The starting design is an 86-residue minibinder against an antibiotic biosynthesis monooxygenase from Bacillaceae. All structures and changes in binding described here are computed, and none has been checked by measurement.

Target sequence: MFINQANFEGDKFNEDKIIEKIKNTIDQTKDVQGLLALECWKKKRNELVEYVLVTKWTTKKEFITWLSREEHVNEHKEMNKQEKQGISENRIFKKTIFQYEGVEVTEL

Starting binder: GSSEELARVLRSALQRRIDARFPDIRLESLEARLERRGDDLYVHIRVVLERRRGETVQPMIYEISGPVDEEHVLEDGLVFALQVLQ

Computed backbone of the complex, before any changes:
Amino acid sequence: MFINQANFEGDKFNEDKIIEKIKNTIDQTKDVQGLLALECWKKKRNELVEYVLVTKWTTKKEFITWLSREEHVNEHKEMNKQEKQGISENRIFKKTIFQYEGVEVTEL
Amino acid sequence: GSSEELARVLRSALQRRIDARFPDIRLESLEARLERRGDDLYVHIRVVLERRRGETVQPMIYEISGPVDEEHVLEDGLVFALQVLQ
């Protein structure tokens, strides 16, 4: 089992944009081969928010296949929303990636 | 050095993905650097994309970081860079 953890950190002002990015990603994982589970976590720190999207996969190869997919998509709505909101900031959040081998607790 | 080679490989791979999926987006730049944090080796990737919307060009900056396996820096870095588009 392969686990990809994506940590999104940004200013509280940009929380809705972080949420929209995560929602779009979750939508793109519907019915994807090899996806076993998905979780989203939140932490608030002073003027920052942190969202963590965890995806669990049967194999790393299936995760990479999904990342590398070609698809017909509407334009990236998240990018369009950022422009239409009149925000001059070019960076809305920082992403940190951690990856793990999944271990079944019943096998420990 | 190895950071320049890493950036070149990542830029090429990300460029191919963008060209295949997002004809209105251009890869303006990709920078990569390596940072040792204790026993961990981190990659830091900064990507500037440009979106053409009619007559306007809109820059977008993405930063992605994370620990990598020292024996698989290019492979791990590529997986991180591809998550710019996720």
């Amino acid at each position: 089992m392969f686990i990809n953890q994506a940590n999104f950190e940004g200013d509280k002002f940009n929380e809705d944009k972080i949420i929209e990015k995560i929602k779009n990603t979750i939508d793109q994982t519907k019915d994807v081969q090899g996806l076993l589970a998905l979780e989203c976590w939140k932490k608030k720190r002073n003027e920052l928010v942190e969202y963590v999207l965890v995806t669990k996969w049967t194999t790393k190869k299936e995760f990479i296949t999904w990342l590398s997919r070609e698809e017909h998509v509407n334009e990236h709505k998240e990018m369009n929303k950022q422009e239409k909101q009149g925000i001059s900031e070019n960076r809305i959040f920082k992403k940190t990636i951690f990856q793990y081998e999944g271990v079944e607790v019943t096998e420990l | 050095g190895s950071s320049e080679e890493l950036a070149r490989v990542l830029r090429s791979a990300l460029q191919r993905r963008i060209d295949a999926r997002f004809p209105d987006i251009r890869l303006e730049s990709l920078e990569a650097r390596l940072e040792r944090r204790g026993d961990d080796l981190y990659v830091h990737i900064r990507v500037v994309l440009e979106r053409r919307r009619g007559e306007t060009v809109q820059p977008m900056i993405y930063e992605i970081s994370g620990p990598v396996d020292e024996e698989h820096v290019l492979e791990d870095g590529l997986v991180f860079a591809l998550q710019v588009l996720q």

The binder's third strand pairs with the target backbone at N90, K95 and I97. Its second helix lies against target F63, I64, L67 and I97, and its first helix meets target residues 68 to 71. Each step mutates the running best, initially this design.

Step 1 combines R51→K, Q83→R and Q86→L. Binder R51 grazes target N80, Q83 hydrogen-bonds to target N4 and K95 amid F63, L67 and I97, and Q86 contacts target K21 and W66. The variant scores far below the start and is dropped. It has no reliable pose; a charged arginine may suit Q83's largely nonpolar pocket poorly, but no mutation is isolated.

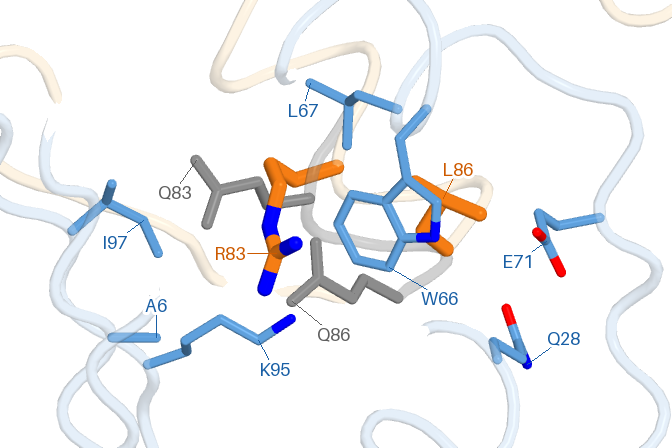
Q83→R and Q86→L near target W66, L67, K95 and I97, with old side chains gray, new ones orange and target residues blue. Only one of the repeated predictions is pictured each time, with dashes for its possible hydrogen bonds; a bond that most other predictions lack is treated as absent in the text.

Step 2, Y42→K, replaces a second-strand tyrosine that brushes target F98. It is predicted to be harmful and is not kept. Lysine finds no stable partner, and binder P67 and I25 lose their packing on target F98 and M79. An aromatic ring probably suits this spot better than a flexible, charged chain.

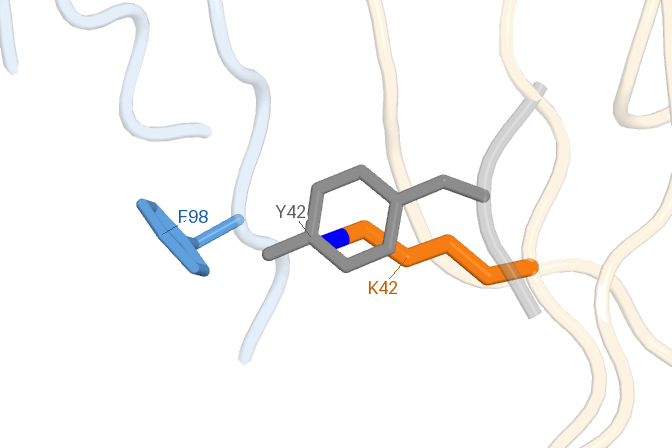
Y42→K beside target F98.

Step 3 pairs F22→Y, in a loop just reaching target H76, with Q86→E, beside target K21 and W66. The variant ranks level with the start, which remains the running best. Tyrosine makes only slight contact with target V73, while glutamate keeps the W66 packing and forms a salt bridge with target R69, to no evident net benefit.

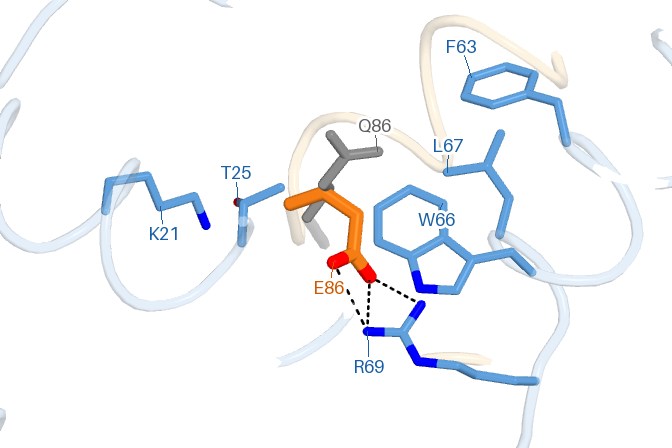
Q86→E near target K21, T25, W66 and R69.

Step 4 introduces Y42→W, at the marginal contact with target F98, and M60→W, where the third strand rests on target M79. Predicted affinity is higher, and this becomes the running best. Binder W42 packs against target T96 and F98, while W60 hydrogen-bonds to target Q82 and lies on E83 and R91. The larger rings plausibly cover more surface, though their contributions cannot be separated.

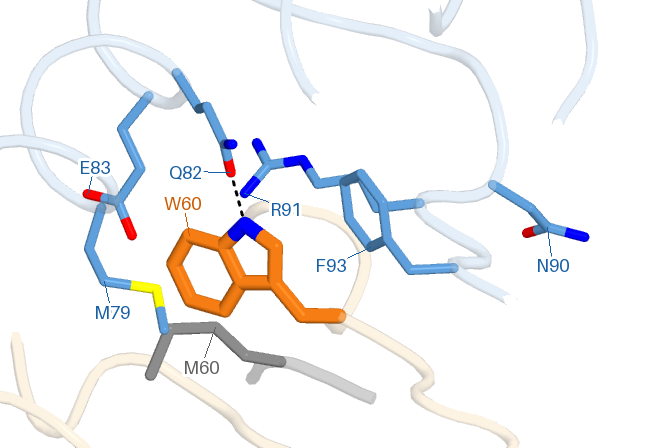
M60→W near target M79, Q82, E83 and R91.

Step 5 makes P23→A, P67→M and Q86→M. The prolines pack on target H76 and F98, respectively, and Q86 now contacts target T25, Q28 and W66. The variant ranks lower and is discarded. M86 packs on target T25, W66 and L67 but lacks the Q28 hydrogen bond, and neither proline's contact survives. These losses may outweigh the added packing.

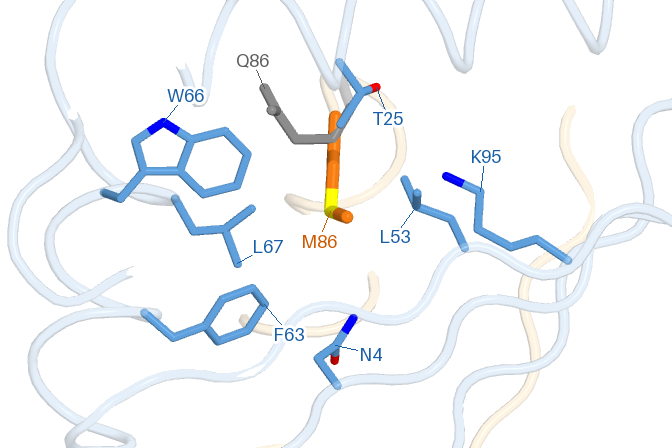
Q86→M near target T25, W66 and L67.

Step 6 alters the third strand with W60→M, E63→R and I64→V. W60 contacts target Q82, E83 and R91, E63 pairs with the target backbone at F93 and K95, and binder I64 lightly touches target K95 and I97. The result scores below the running best and is rejected. Methionine holds no lasting contact, and binder residues 61 and 63 lose their backbone bonds to target F93, suggesting looser strand pairing.

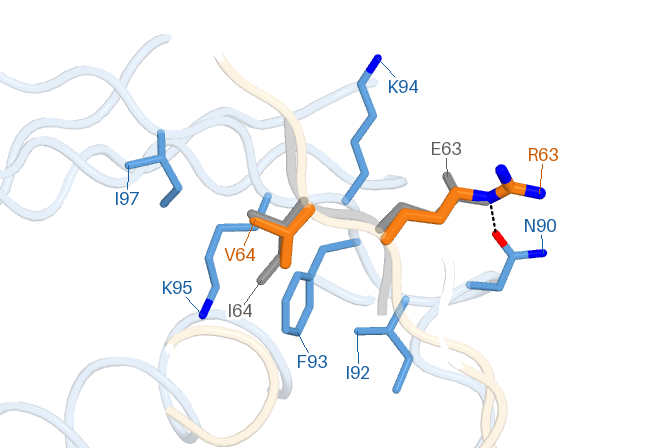
E63→R and I64→V along target F93, K94, K95 and I97.

Step 7 brings together F22→W, E63→D and L85→E. F22 and L85 skim target H76 and K21, respectively, while E63 pairs with the target strand and packs on its K94. Predicted affinity is essentially unchanged, so the running best stands. W22 packs on target H76 and the E85 backbone bonds to target K21, but contacts with target residues 91 to 94 thin out, perhaps cancelling the gains.

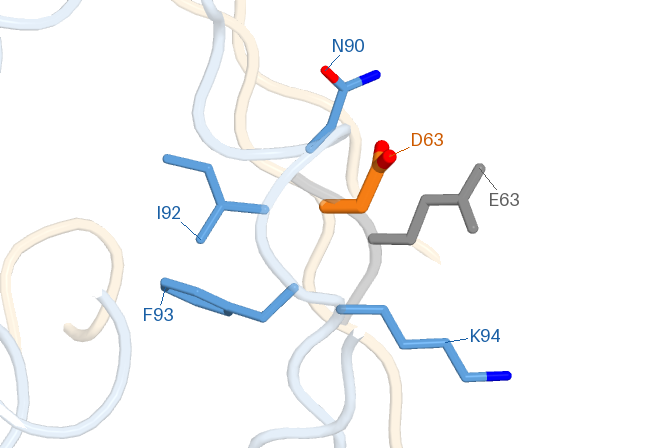
E63→D near target I92, F93 and K94.

Step 8 applies E63→D alone, shortening the acidic residue opposite target F93, K94 and K95. It is predicted to be harmless but no improvement, and is not adopted. Aspartate retains both backbone bonds and the K94 packing, so the extra length of glutamate seems unnecessary.

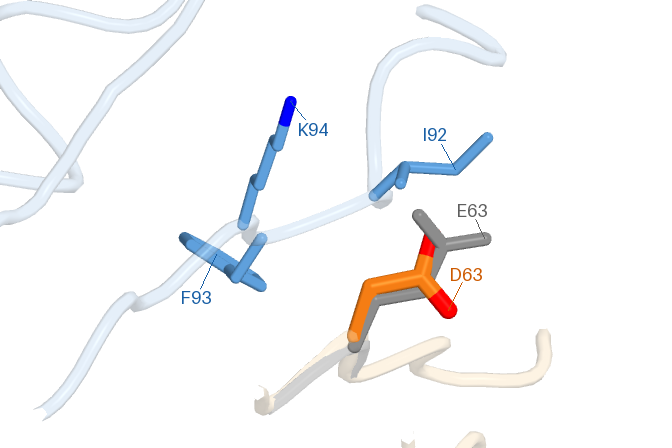
E63→D beside target F93 and K94.

Step 9, T56→Q, changes a loop residue with no persistent target contact. The variant ranks higher and becomes the running best. Q56 hydrogen-bonds to target E83, as does the backbone of binder V57, and binder Q58 engages target G86 and I87. The longer amide probably reaches far enough to anchor the loop, although some contacts with target R91 and I92 disappear.

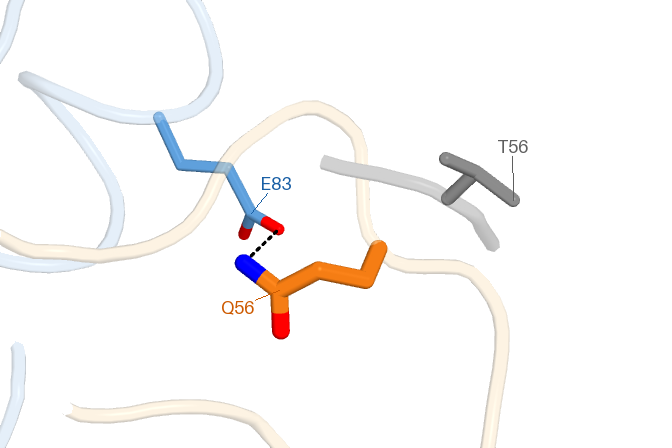
T56→Q beside target E83, with the old binder laid onto the new pose.

Step 10 couples I64→V with V79→I. Binder I64 packs on target K95 and I97, and V79, in the second helix, on target F63 and I64. The pair is predicted to be harmful and is set aside. V64 keeps only target I97, and I79 only target I64. Binder Q56 and V57 also lose their bonds to target E83, which may explain part of the decline.

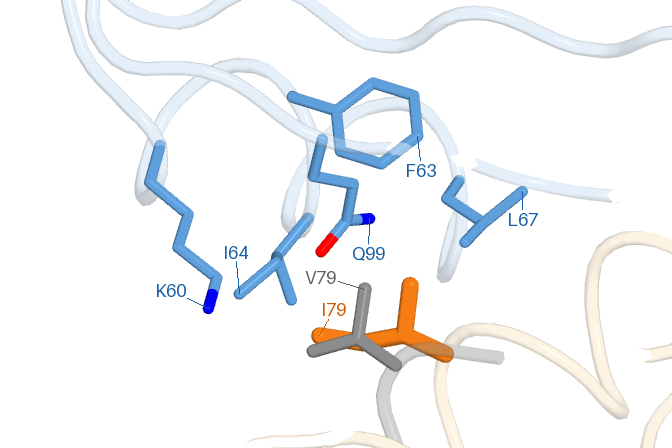
V79→I near target F63, I64 and L67.

Step 11 comprises R46→Y, G66→H and Q83→L. Binder R46 lies at the edge of target N90, G66 makes faint contact with target T96 and I97, and Q83 bonds to target N4 and K95. The variant ranks far lower and is abandoned, with no dependable pose. Leucine cannot form glutamine's side-chain hydrogen bonds, and histidine may crowd the paired strands; either could contribute.

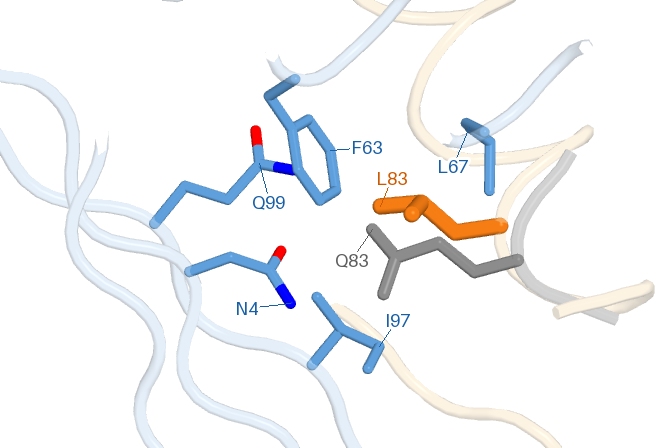
Q83→L among target N4, F63, L67 and I97.

Step 12 makes Q56→T and I61→P. Q56 bonds to target E83, while I61 packs on target S88 and N90 and pairs with the N90 backbone. Predicted affinity is lower, and neither mutation is retained. T56 loses contact, and P61 packs on target I92 instead. Proline has no backbone NH to donate, so weaker strand pairing may compound the loss of the loop anchor.

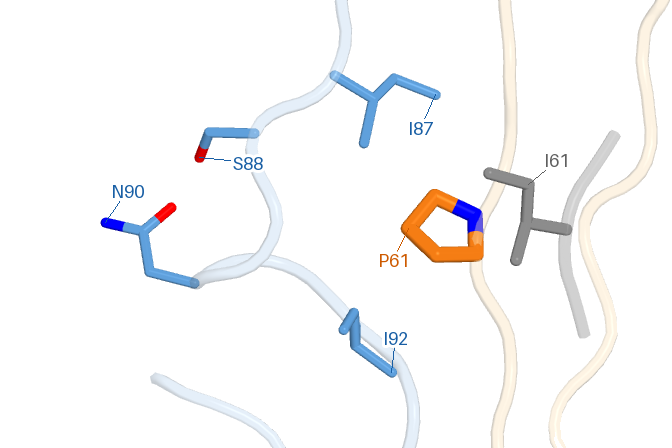
I61→P near target S88, N90 and I92.

Step 13 combines Q58→E, W60→L and E63→R. Q58 contacts target G86 and I87, W60 now sits on target M79 and E83, and E63 on target N90. The variant scores far below the running best and is dropped. The pose moves: E58 detaches, L60 only grazes target R91, and the loop's bonds to target E83 vanish. A smaller residue at 60 and a negative charge near target E83 are both plausible causes.

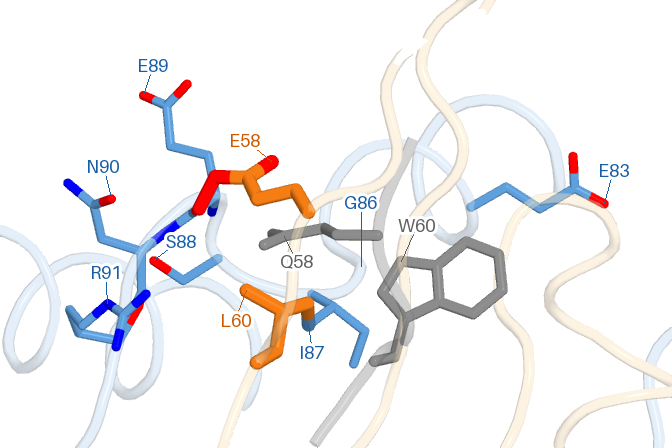
Q58→E and W60→L near target E83, G86, I87 and R91.

Step 14 shrinks side chains with W42→Y, V79→A and V84→A. W42 covers target T96 and F98, V79 packs on target F63 and I64, and V84 has slight contact with target E89 and K95. The set is predicted to be very harmful and is rejected. The binder shifts, Y42 and A79 barely reach the target, and the loop's E83 bonds are lost. Reduced packing at 42 and 79 is a likely contributor.

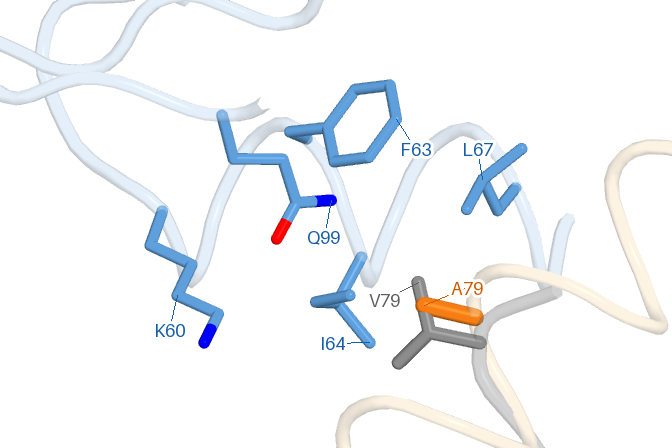
V79→A near target F63, I64 and L67.

Step 15 introduces R21→K, E63→D and F80→E. Binder R21 forms a salt bridge with target E71, E63 touches target N90, and F80 packs on target I97. Predicted affinity is much lower, so the running best is unchanged. K21 makes no such bridge, E80 places a charge against nonpolar target I97, and the loop again releases target E83. Since E63→D was neutral earlier, suspicion falls on the other two.

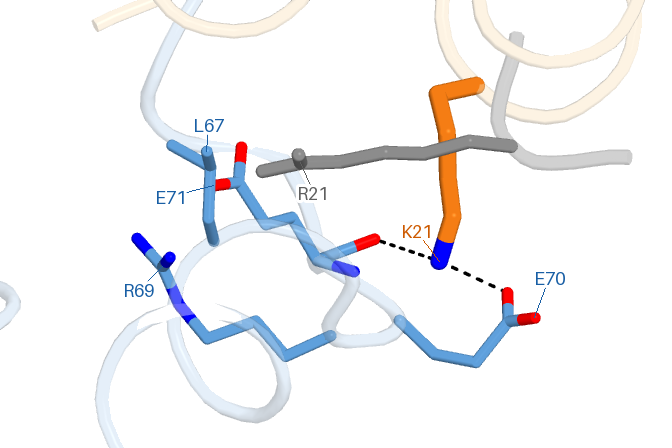
R21→K near target R69, E70 and E71.

Step 16 makes I64→V, V79→I and V84→A. Binder I64 rests on target K95 and I97, V79 on target F63 and I64, and V84 skims target E89 and K95. The variant scores above the running best and replaces it. V64 keeps both partners, I79 packs on target I64, and the loop's E83 bonds survive. Only V84→A distinguishes this from step 10, so alanine is predicted to be helpful in this combination. Its own contacts remain marginal and do not explain why.

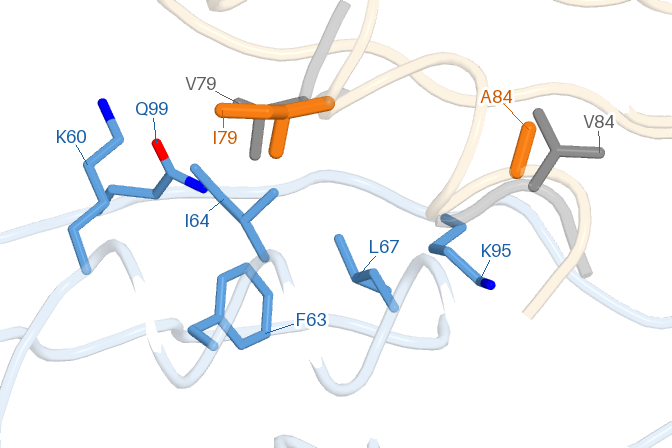
V79→I and V84→A near target F63, I64, L67 and K95.

Step 17 pairs Y62→F, where the tyrosine packs on target E89, with V64→I, over target K95 and I97. The variant ranks far lower and is not kept. F62 packs on target F93 instead, and binder I61 trades its backbone bond with target N90 for one with F93. Binder I64 keeps the same partners. Losing the hydroxyl may rearrange this stretch, but neither mutation is isolated.

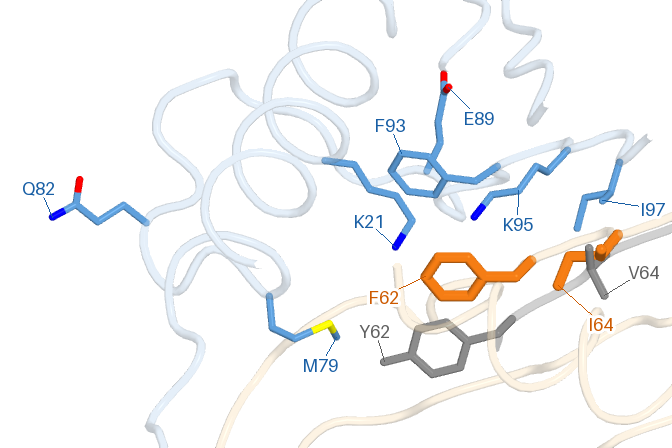
Y62→F and V64→I near target E89, F93, K95 and I97.

The best design overall comes from step 16. It carries Y42→W, T56→Q, M60→W, I64→V, V79→I and V84→A, and ranks far higher than the start, with a confidently predicted interface.

Final binder: GSSEELARVLRSALQRRIDARFPDIRLESLEARLERRGDDLWVHIRVVLERRRGEQVQPWIYEVSGPVDEEHVLEDGLIFALQALQ

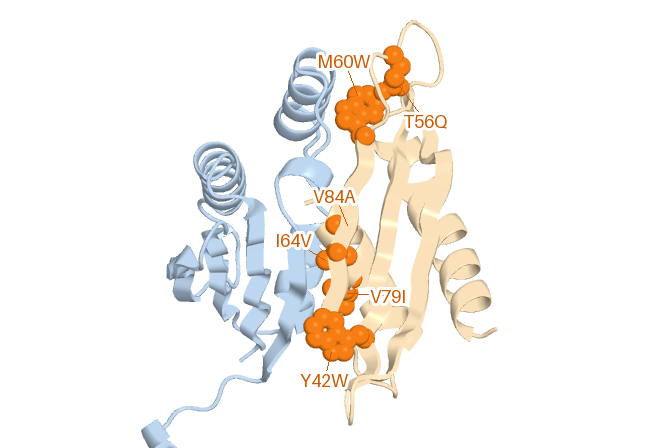
The final complex, with the target pale blue, the binder pale orange and side chains that differ from the start as orange spheres.

For this target, the predictions favor a binder strand that pairs through positions 61 and 65 with target N90, K95 and I97, flanked by broad aromatics: W42 on target T96 and F98, and W60 on target M79 and E83. They favor neutral amides at binder 56 and 58, holding the loop against target E83, G86 and I87. The second helix is best served by nonpolar residues at 79, 80 and 82 against target I64, I97 and L67, with Q83 hydrogen-bonding to target N4 and K95. Valine at 64 and isoleucine at 79 are favored together when alanine occupies 84, while 63 accepts either acidic residue.

The clearest thing to avoid is lysine at binder 42. Evidence from combined mutations also argues against replacing R21, Y62 or Q83, shrinking 60 or 79, and placing proline at 61, arginine at 63 or glutamate at 58 or 80.